Mutating a nanobody against a Dyadobacter DUF4488 protein

The starting design was a 115-residue nanobody modelled against a DUF4488 domain-containing protein from Dyadobacter. All structures, and the effect of every mutation, were inferred by computation rather than measured.

Target sequence: MKAVILLTICCLMLACTHEEPRSEWKTFDFDIFTLQAPSKWKEFSAQGYDSVVGGVTDGKDTLYYDYGMYSYRFTSETSQTHIITETNRDGYPTKMVKPKKPGQGVIGIYYNLGNSLRLTLYGRSRDENIFVQMIESIKIK

Starting nanobody: QLQLVESGGGLVQAGGSMRLSCAASRNIDDYYMGWHRQAPGKQRELVAKIFGGEINYADSVKGRFTISRDNTKNTVYLQMNSLKVEDTAVYYCAAQDFLTFTSYWGQGTQVTVSS

Residues are numbered sequentially along each chain, without an antibody scheme. The binder's CDR3 laid F98, L99 and F101 across target strands bearing Y64 and Y122. Its CDR2 followed the target loop from Y70 to S76, and binder E54 formed salt bridges with target R73 and R118. At another target loop, binder K49 paired with D50, while binder H36, A94, Q96 and W105 gathered around Y49.

Each step mutated the template, meaning the best design so far, and only improvements were carried forward.

1. D29I replaced a CDR1 aspartate that had no steady contact with the target. The mutation was predicted to impair binding. Isoleucine found no lasting partner either, so the contacts did not explain the result.

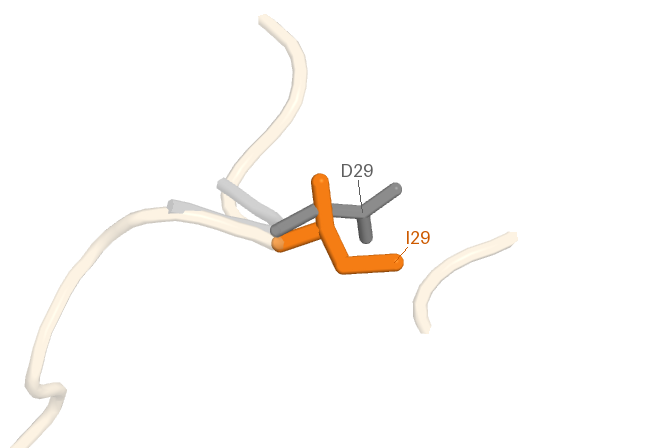
D29I, with the old side chain gray and the new one orange; target residues, blue in close-ups, are too distant to appear here. These views use one predicted model apiece and draw its polar contacts as dashes; the description keeps to bonds found in a majority of the models.

2. E54N/F98V changed two loops together. Binder E54 had touched target Y72 and T75 alongside its salt bridges, and binder F98 had rested against target Y72, V106 and Y122. Predicted binding was severely impaired, and the variant could not be placed reliably. Losing the charge, the aromatic ring or both could have been responsible.

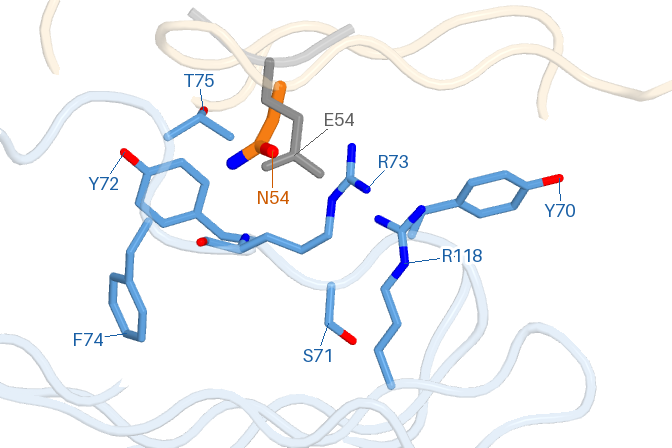
E54N laid onto the earlier design's pose, with target Y72, R73, T75 and R118.

3. F98M exchanged the ring lying against target Y72, V106 and Y122 for methionine. This was predicted to impair binding, and the binder's position became uncertain. Methionine is hydrophobic but flexible, so the result suggested that this patch preferred a flat, rigid ring beside its tyrosines.

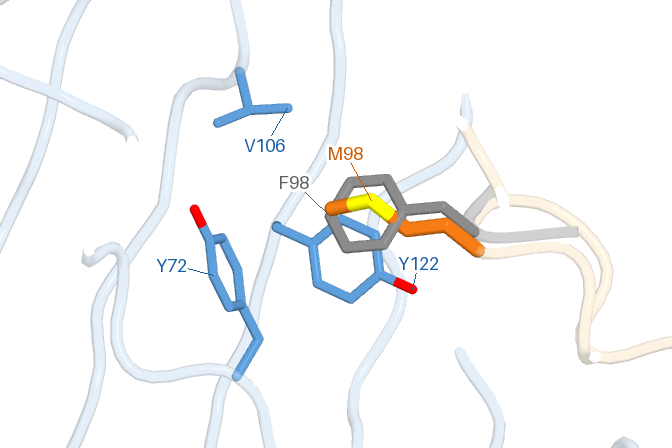
F98M beside target Y72, V106 and Y122.

4. G53T added a side chain in CDR2, where glycine had offered only a backbone hydrogen bond to target S76. Binding was predicted to improve, and the variant became the template. Threonine kept that bond and added others to the backbone of target T75 and the side chains of T75 and S76. Its hydroxyl probably suited this polar stretch, and its branching may also have steadied the binder's turn.

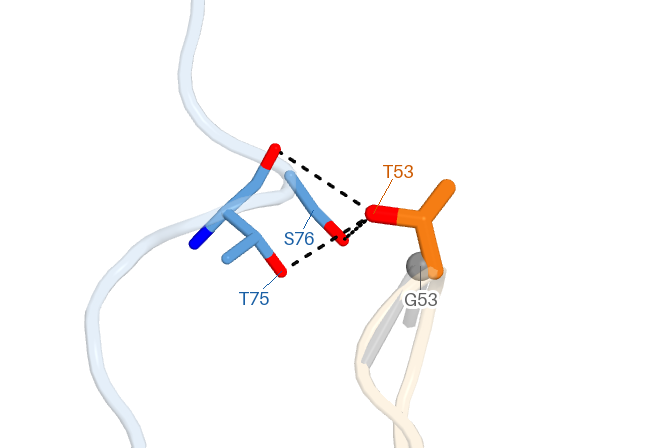
G53T beside target T75 and S76.

5. S103D put an acid in place of a CDR3 serine that only grazed target Q47 and Y49. It was predicted to impair binding greatly. Aspartate leaned on target Y49, but binder K49 lost its contacts with target Y70, and binder E54 no longer lay against target T75. A negative charge may have been unwelcome near the target loop carrying D50, shifting the wider interface.

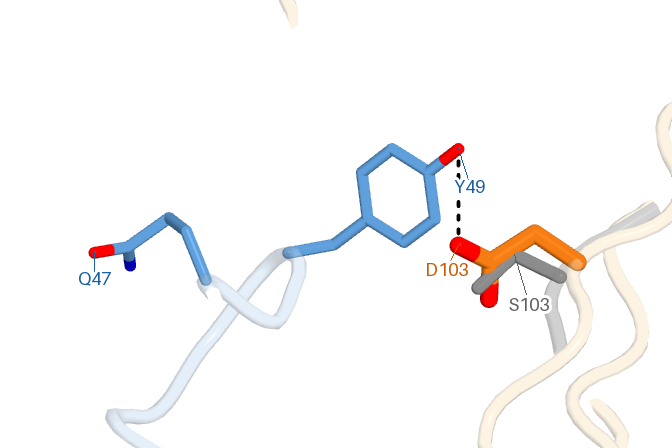
S103D with target Q47 and Y49.

6. Q96R/T100D altered two CDR3 residues: the glutamine had rested on target Y49, and the threonine had brushed target Y64. The pair improved predicted binding, and both joined the template. Binder R96 formed a salt bridge with target D66, while D100 stayed peripheral and binder H36 and A94 lost contact with target Y49. The new charge pair was a plausible reason, although this step could not separate the two mutations.

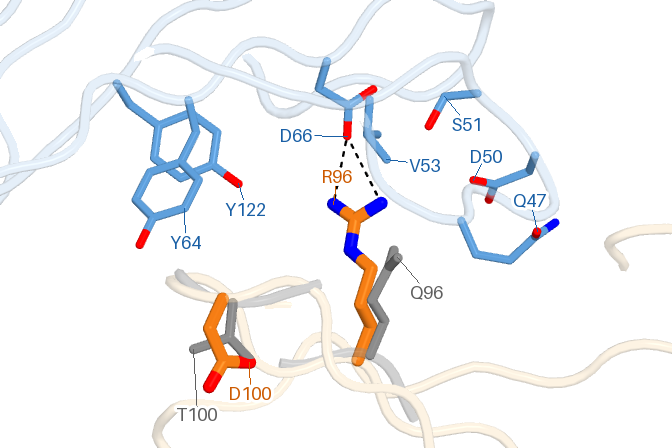
Q96R/T100D with target residues including D50, Y64, D66 and Y122.

7. T53G/D100S removed the threonine bonded to target T75 and S76, along with the aspartate at the edge of target Y64. A large impairment of binding was predicted. Glycine made only faint contact, and serine remained marginal. Binder Y32 and G52 gained hydrogen bonds, but K49 and E54 lost theirs to the target backbone. CDR2 seemed to have settled differently, though neither mutation could be blamed from this step alone.

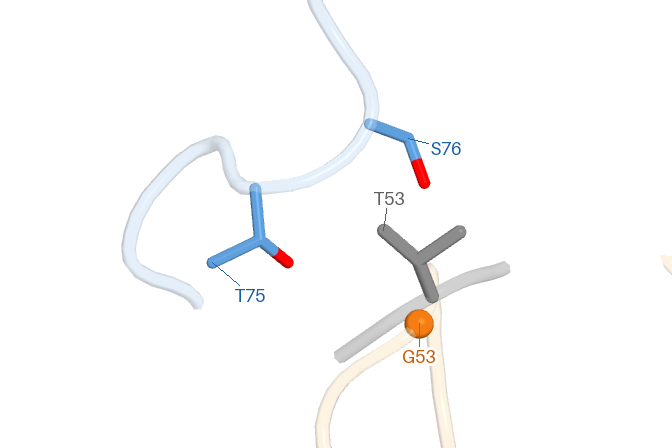
T53G with target T75 and S76.

8. F101A cut back a CDR3 ring that had covered target A46, V53, G54 and Y64. This was predicted to impair binding. Alanine reached only Y64, and binder L99 stopped resting on that same target tyrosine. Despite new contacts from binder H36 and K49, a methyl group probably left too much of this largely hydrophobic patch uncovered.

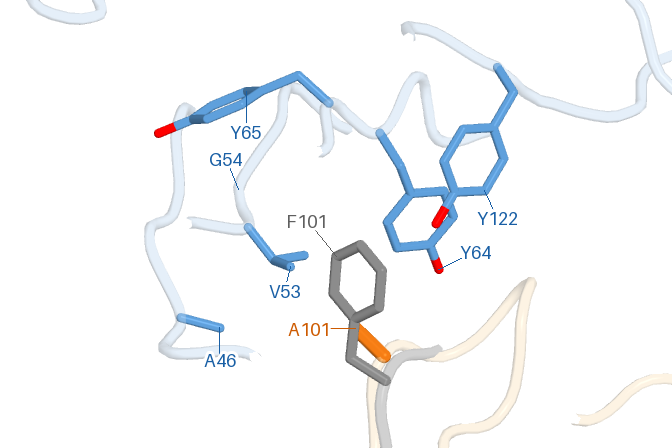
F101A facing target A46, V53, G54 and Y64.

9. T53G, now alone, removed the hydroxyl that bonded to target T75 and S76. Modelled binding was sharply impaired, and no dependable pose emerged. This isolated the value of the threonine and suggested that its loss could have been enough to explain step 7.

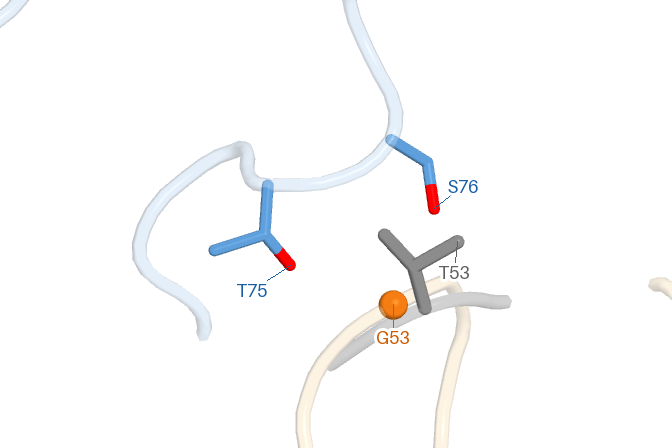
The single mutation T53G beside target T75 and S76.

10. E54M substituted an uncharged chain of similar length for the glutamate that paired with target R73 and R118 and hydrogen-bonded to target T75. The change was predicted to impair binding heavily. The complex had no well-defined arrangement. Methionine could supply bulk but no salt bridges, which pointed to glutamate's carboxylate as the important feature.

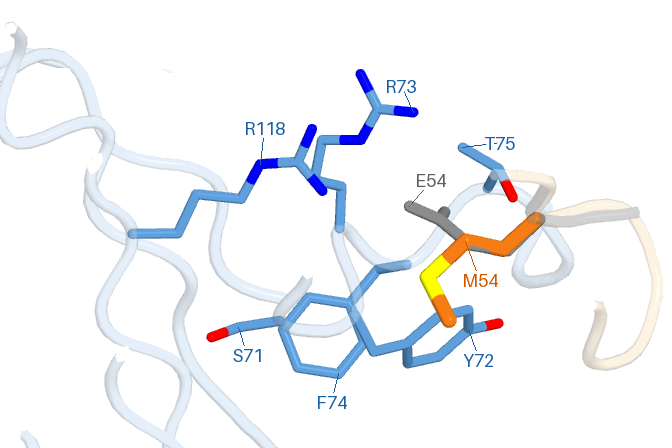
E54M laid onto the earlier design's pose, with target Y72, R73, T75 and R118.

11. Y32F/D100S took the hydroxyl off a CDR1 tyrosine lying against target Y72 and the charge off a residue skimming target Y64. Together they were predicted to improve binding, and both were carried forward. Binder F32 still met target Y72, and S100 remained at the fringe. The contacts revealed neither the reason for the gain nor which mutation supplied it.

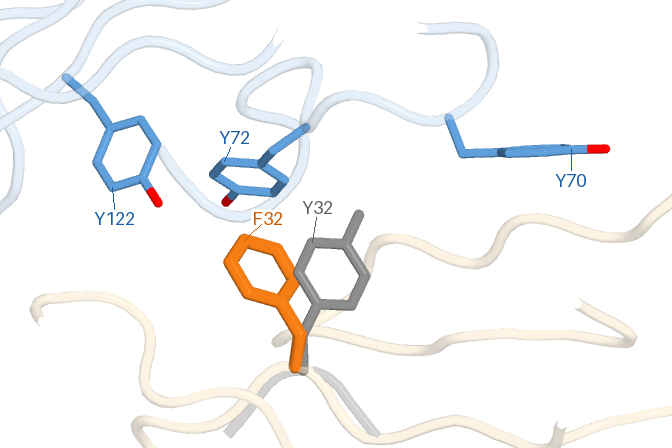
Y32F near target Y70, Y72 and Y122.

12. R96Y replaced the arginine paired with target D66 by a neutral aromatic residue. Binding was predicted to be greatly impaired, and the variant had no trustworthy placement. Tyrosine could not preserve the salt bridge, and its rigid ring may also have fitted poorly. This supported a role for the arginine introduced in step 6.

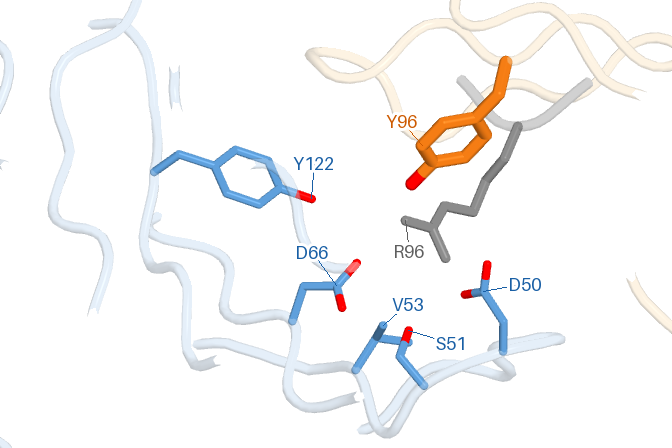
R96Y among target D50, V53, D66 and Y122.

13. E54N put a shorter, neutral amide where glutamate had bridged target R73 and R118 and bonded to the target backbone from R73 to T75. On its own, this mutation severely impaired predicted binding. The pose was again unresolved. As both asparagine and methionine had fared badly, neither polarity nor length appeared able to stand in for negative charge.

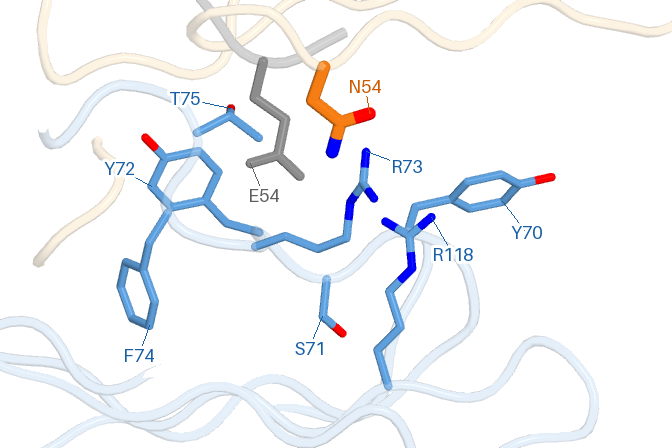
E54N with target Y72, R73, F74, T75 and R118.

14. G52R/E54D enlarged a glycine that lightly touched target S76 and shortened the acid between target R73 and R118. Predicted binding was essentially unchanged, so the template stayed. Aspartate kept the salt bridge to R73 but lost the one to R118. The new arginine lay against target S76, close to the like charge of target R124. Retaining an acid probably explained the tolerance, though the mutations could have offset each other.

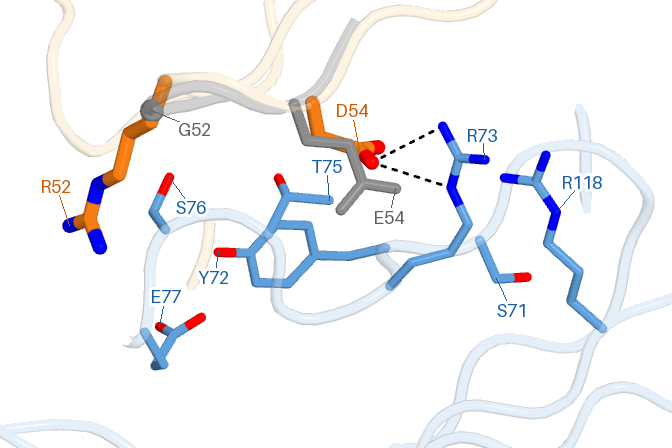
G52R/E54D with target Y72, R73, T75, S76 and R118.

15. T53S/R96N trimmed a methyl group from the threonine at target T75 and S76 and replaced the partner of target D66. The combination was predicted to impair binding strongly. Serine kept the bonds involving backbone but lost the side-chain bond to S76, and asparagine turned to target Y49. Loss of the D66 salt bridge was a likely cause, given step 12, but the serine may have contributed.

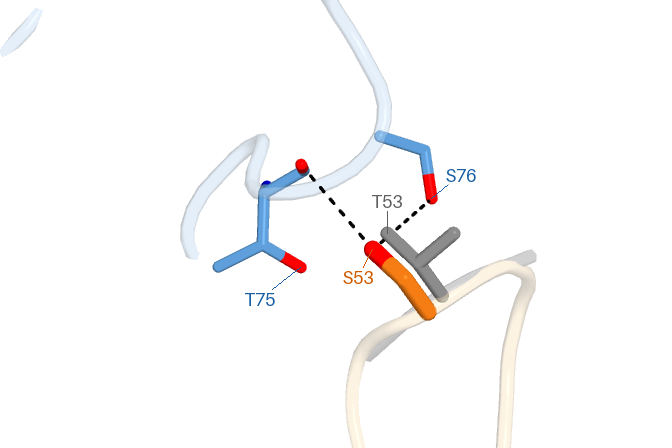
T53S next to target T75 and S76.

16. F101V placed a compact, branched side chain where phenylalanine had been touching target V53, G54 and Y64. It was predicted to improve binding and entered the template. Valine contacted target F44, A46, V53 and Y64, while binder F32 and H36 gained contacts with target Y49. Since alanine had done worse than phenylalanine, valine seemed large enough to cover the patch yet small enough to let neighbouring residues settle closer.

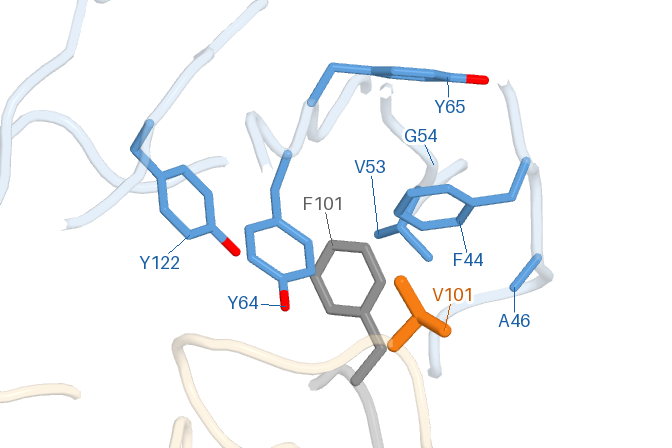
F101V facing target F44, A46, V53 and Y64.

17. S103K introduced a long, positive side chain at a serine that by then rested on target Y49. The prediction left binding about the same, and the mutation was not kept. Lysine bonded to the backbone of target Q47 and lay along G48 and Y49. Binder A95 and Y104 gained hydrogen bonds to that tyrosine as F32 and L46 lost contact with it, apparently an even trade. The tolerance of lysine suggested that aspartate's problem in step 5 had been its negative charge rather than its size.

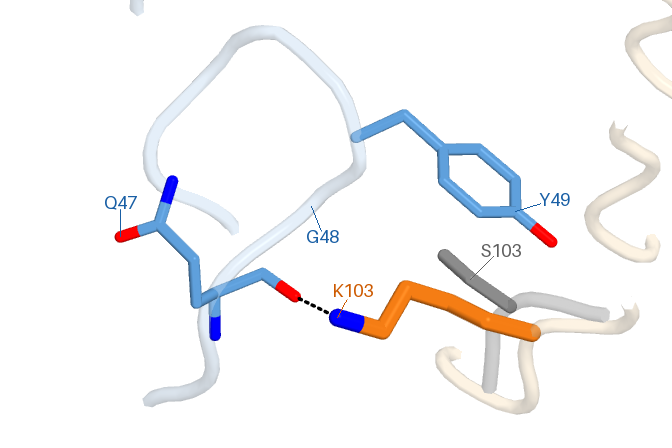
S103K alongside target Q47, G48 and Y49.

18. G34Y added a large ring at a CDR1 glycine that scarcely reached target Y49. The mutation was predicted to impair binding and was dropped. The new tyrosine met target Y49, but binder F32 and L46 lost their contacts with it. The added bulk probably displaced interactions more useful than the one it made.

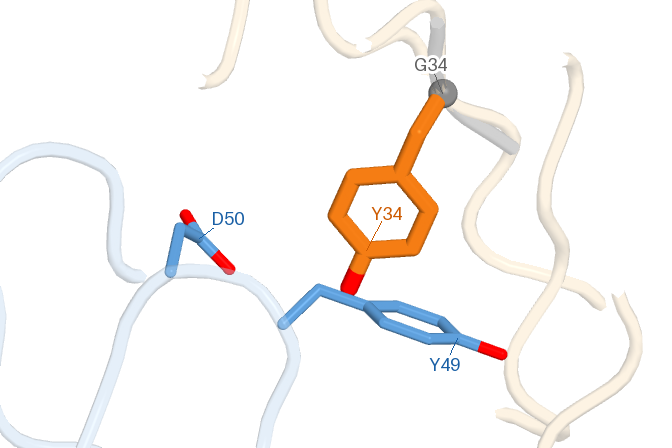
G34Y beside target Y49 and D50.

The best design was the template from step 16, which differed from the start by Y32F/G53T/Q96R/T100S/F101V. Its predicted binding was greatly improved, and its interface was modelled with confidence.

Final nanobody: QLQLVESGGGLVQAGGSMRLSCAASRNIDDYFMGWHRQAPGKQRELVAKIFGTEINYADSVKGRFTISRDNTKNTVYLQMNSLKVEDTAVYYCAARDFLSVTSYWGQGTQVTVSS

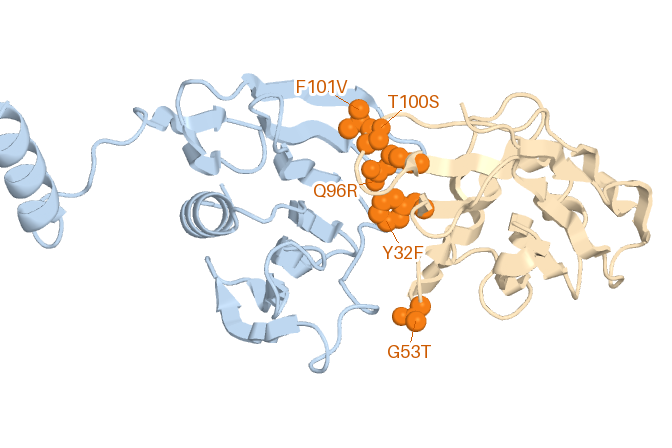
The whole final complex, with the target pale blue, the binder pale orange and side chains that differ from the start shown as orange spheres.

Against this target, the predictions favored two charged anchors on the binder: an acid at 54, where glutamate reached both target R73 and R118, and arginine at 96 opposite target D66. They also favored threonine at binder position 53 for hydrogen bonds to target T75 and S76. The hydrophobic patches called for particular shapes, with phenylalanine at binder position 98 against target Y72, V106 and Y122, and valine at 101 against target F44, A46, V53 and Y64. Binder F32 and S100 were favored as a pair. Binder K49 at target D50, L99 at target Y64 and the framework residues around target Y49 also formed part of the interface, but were never varied.

The binder changes that the predictions disfavored were neutral replacements at 54 or 96, glycine at 53, loss of the ring at 98, alanine at 101, aspartate at 103, tyrosine at 34 and isoleucine at 29. A new contact was no guarantee of better predicted binding, particularly around target Y49, where gains often came at the expense of existing interactions.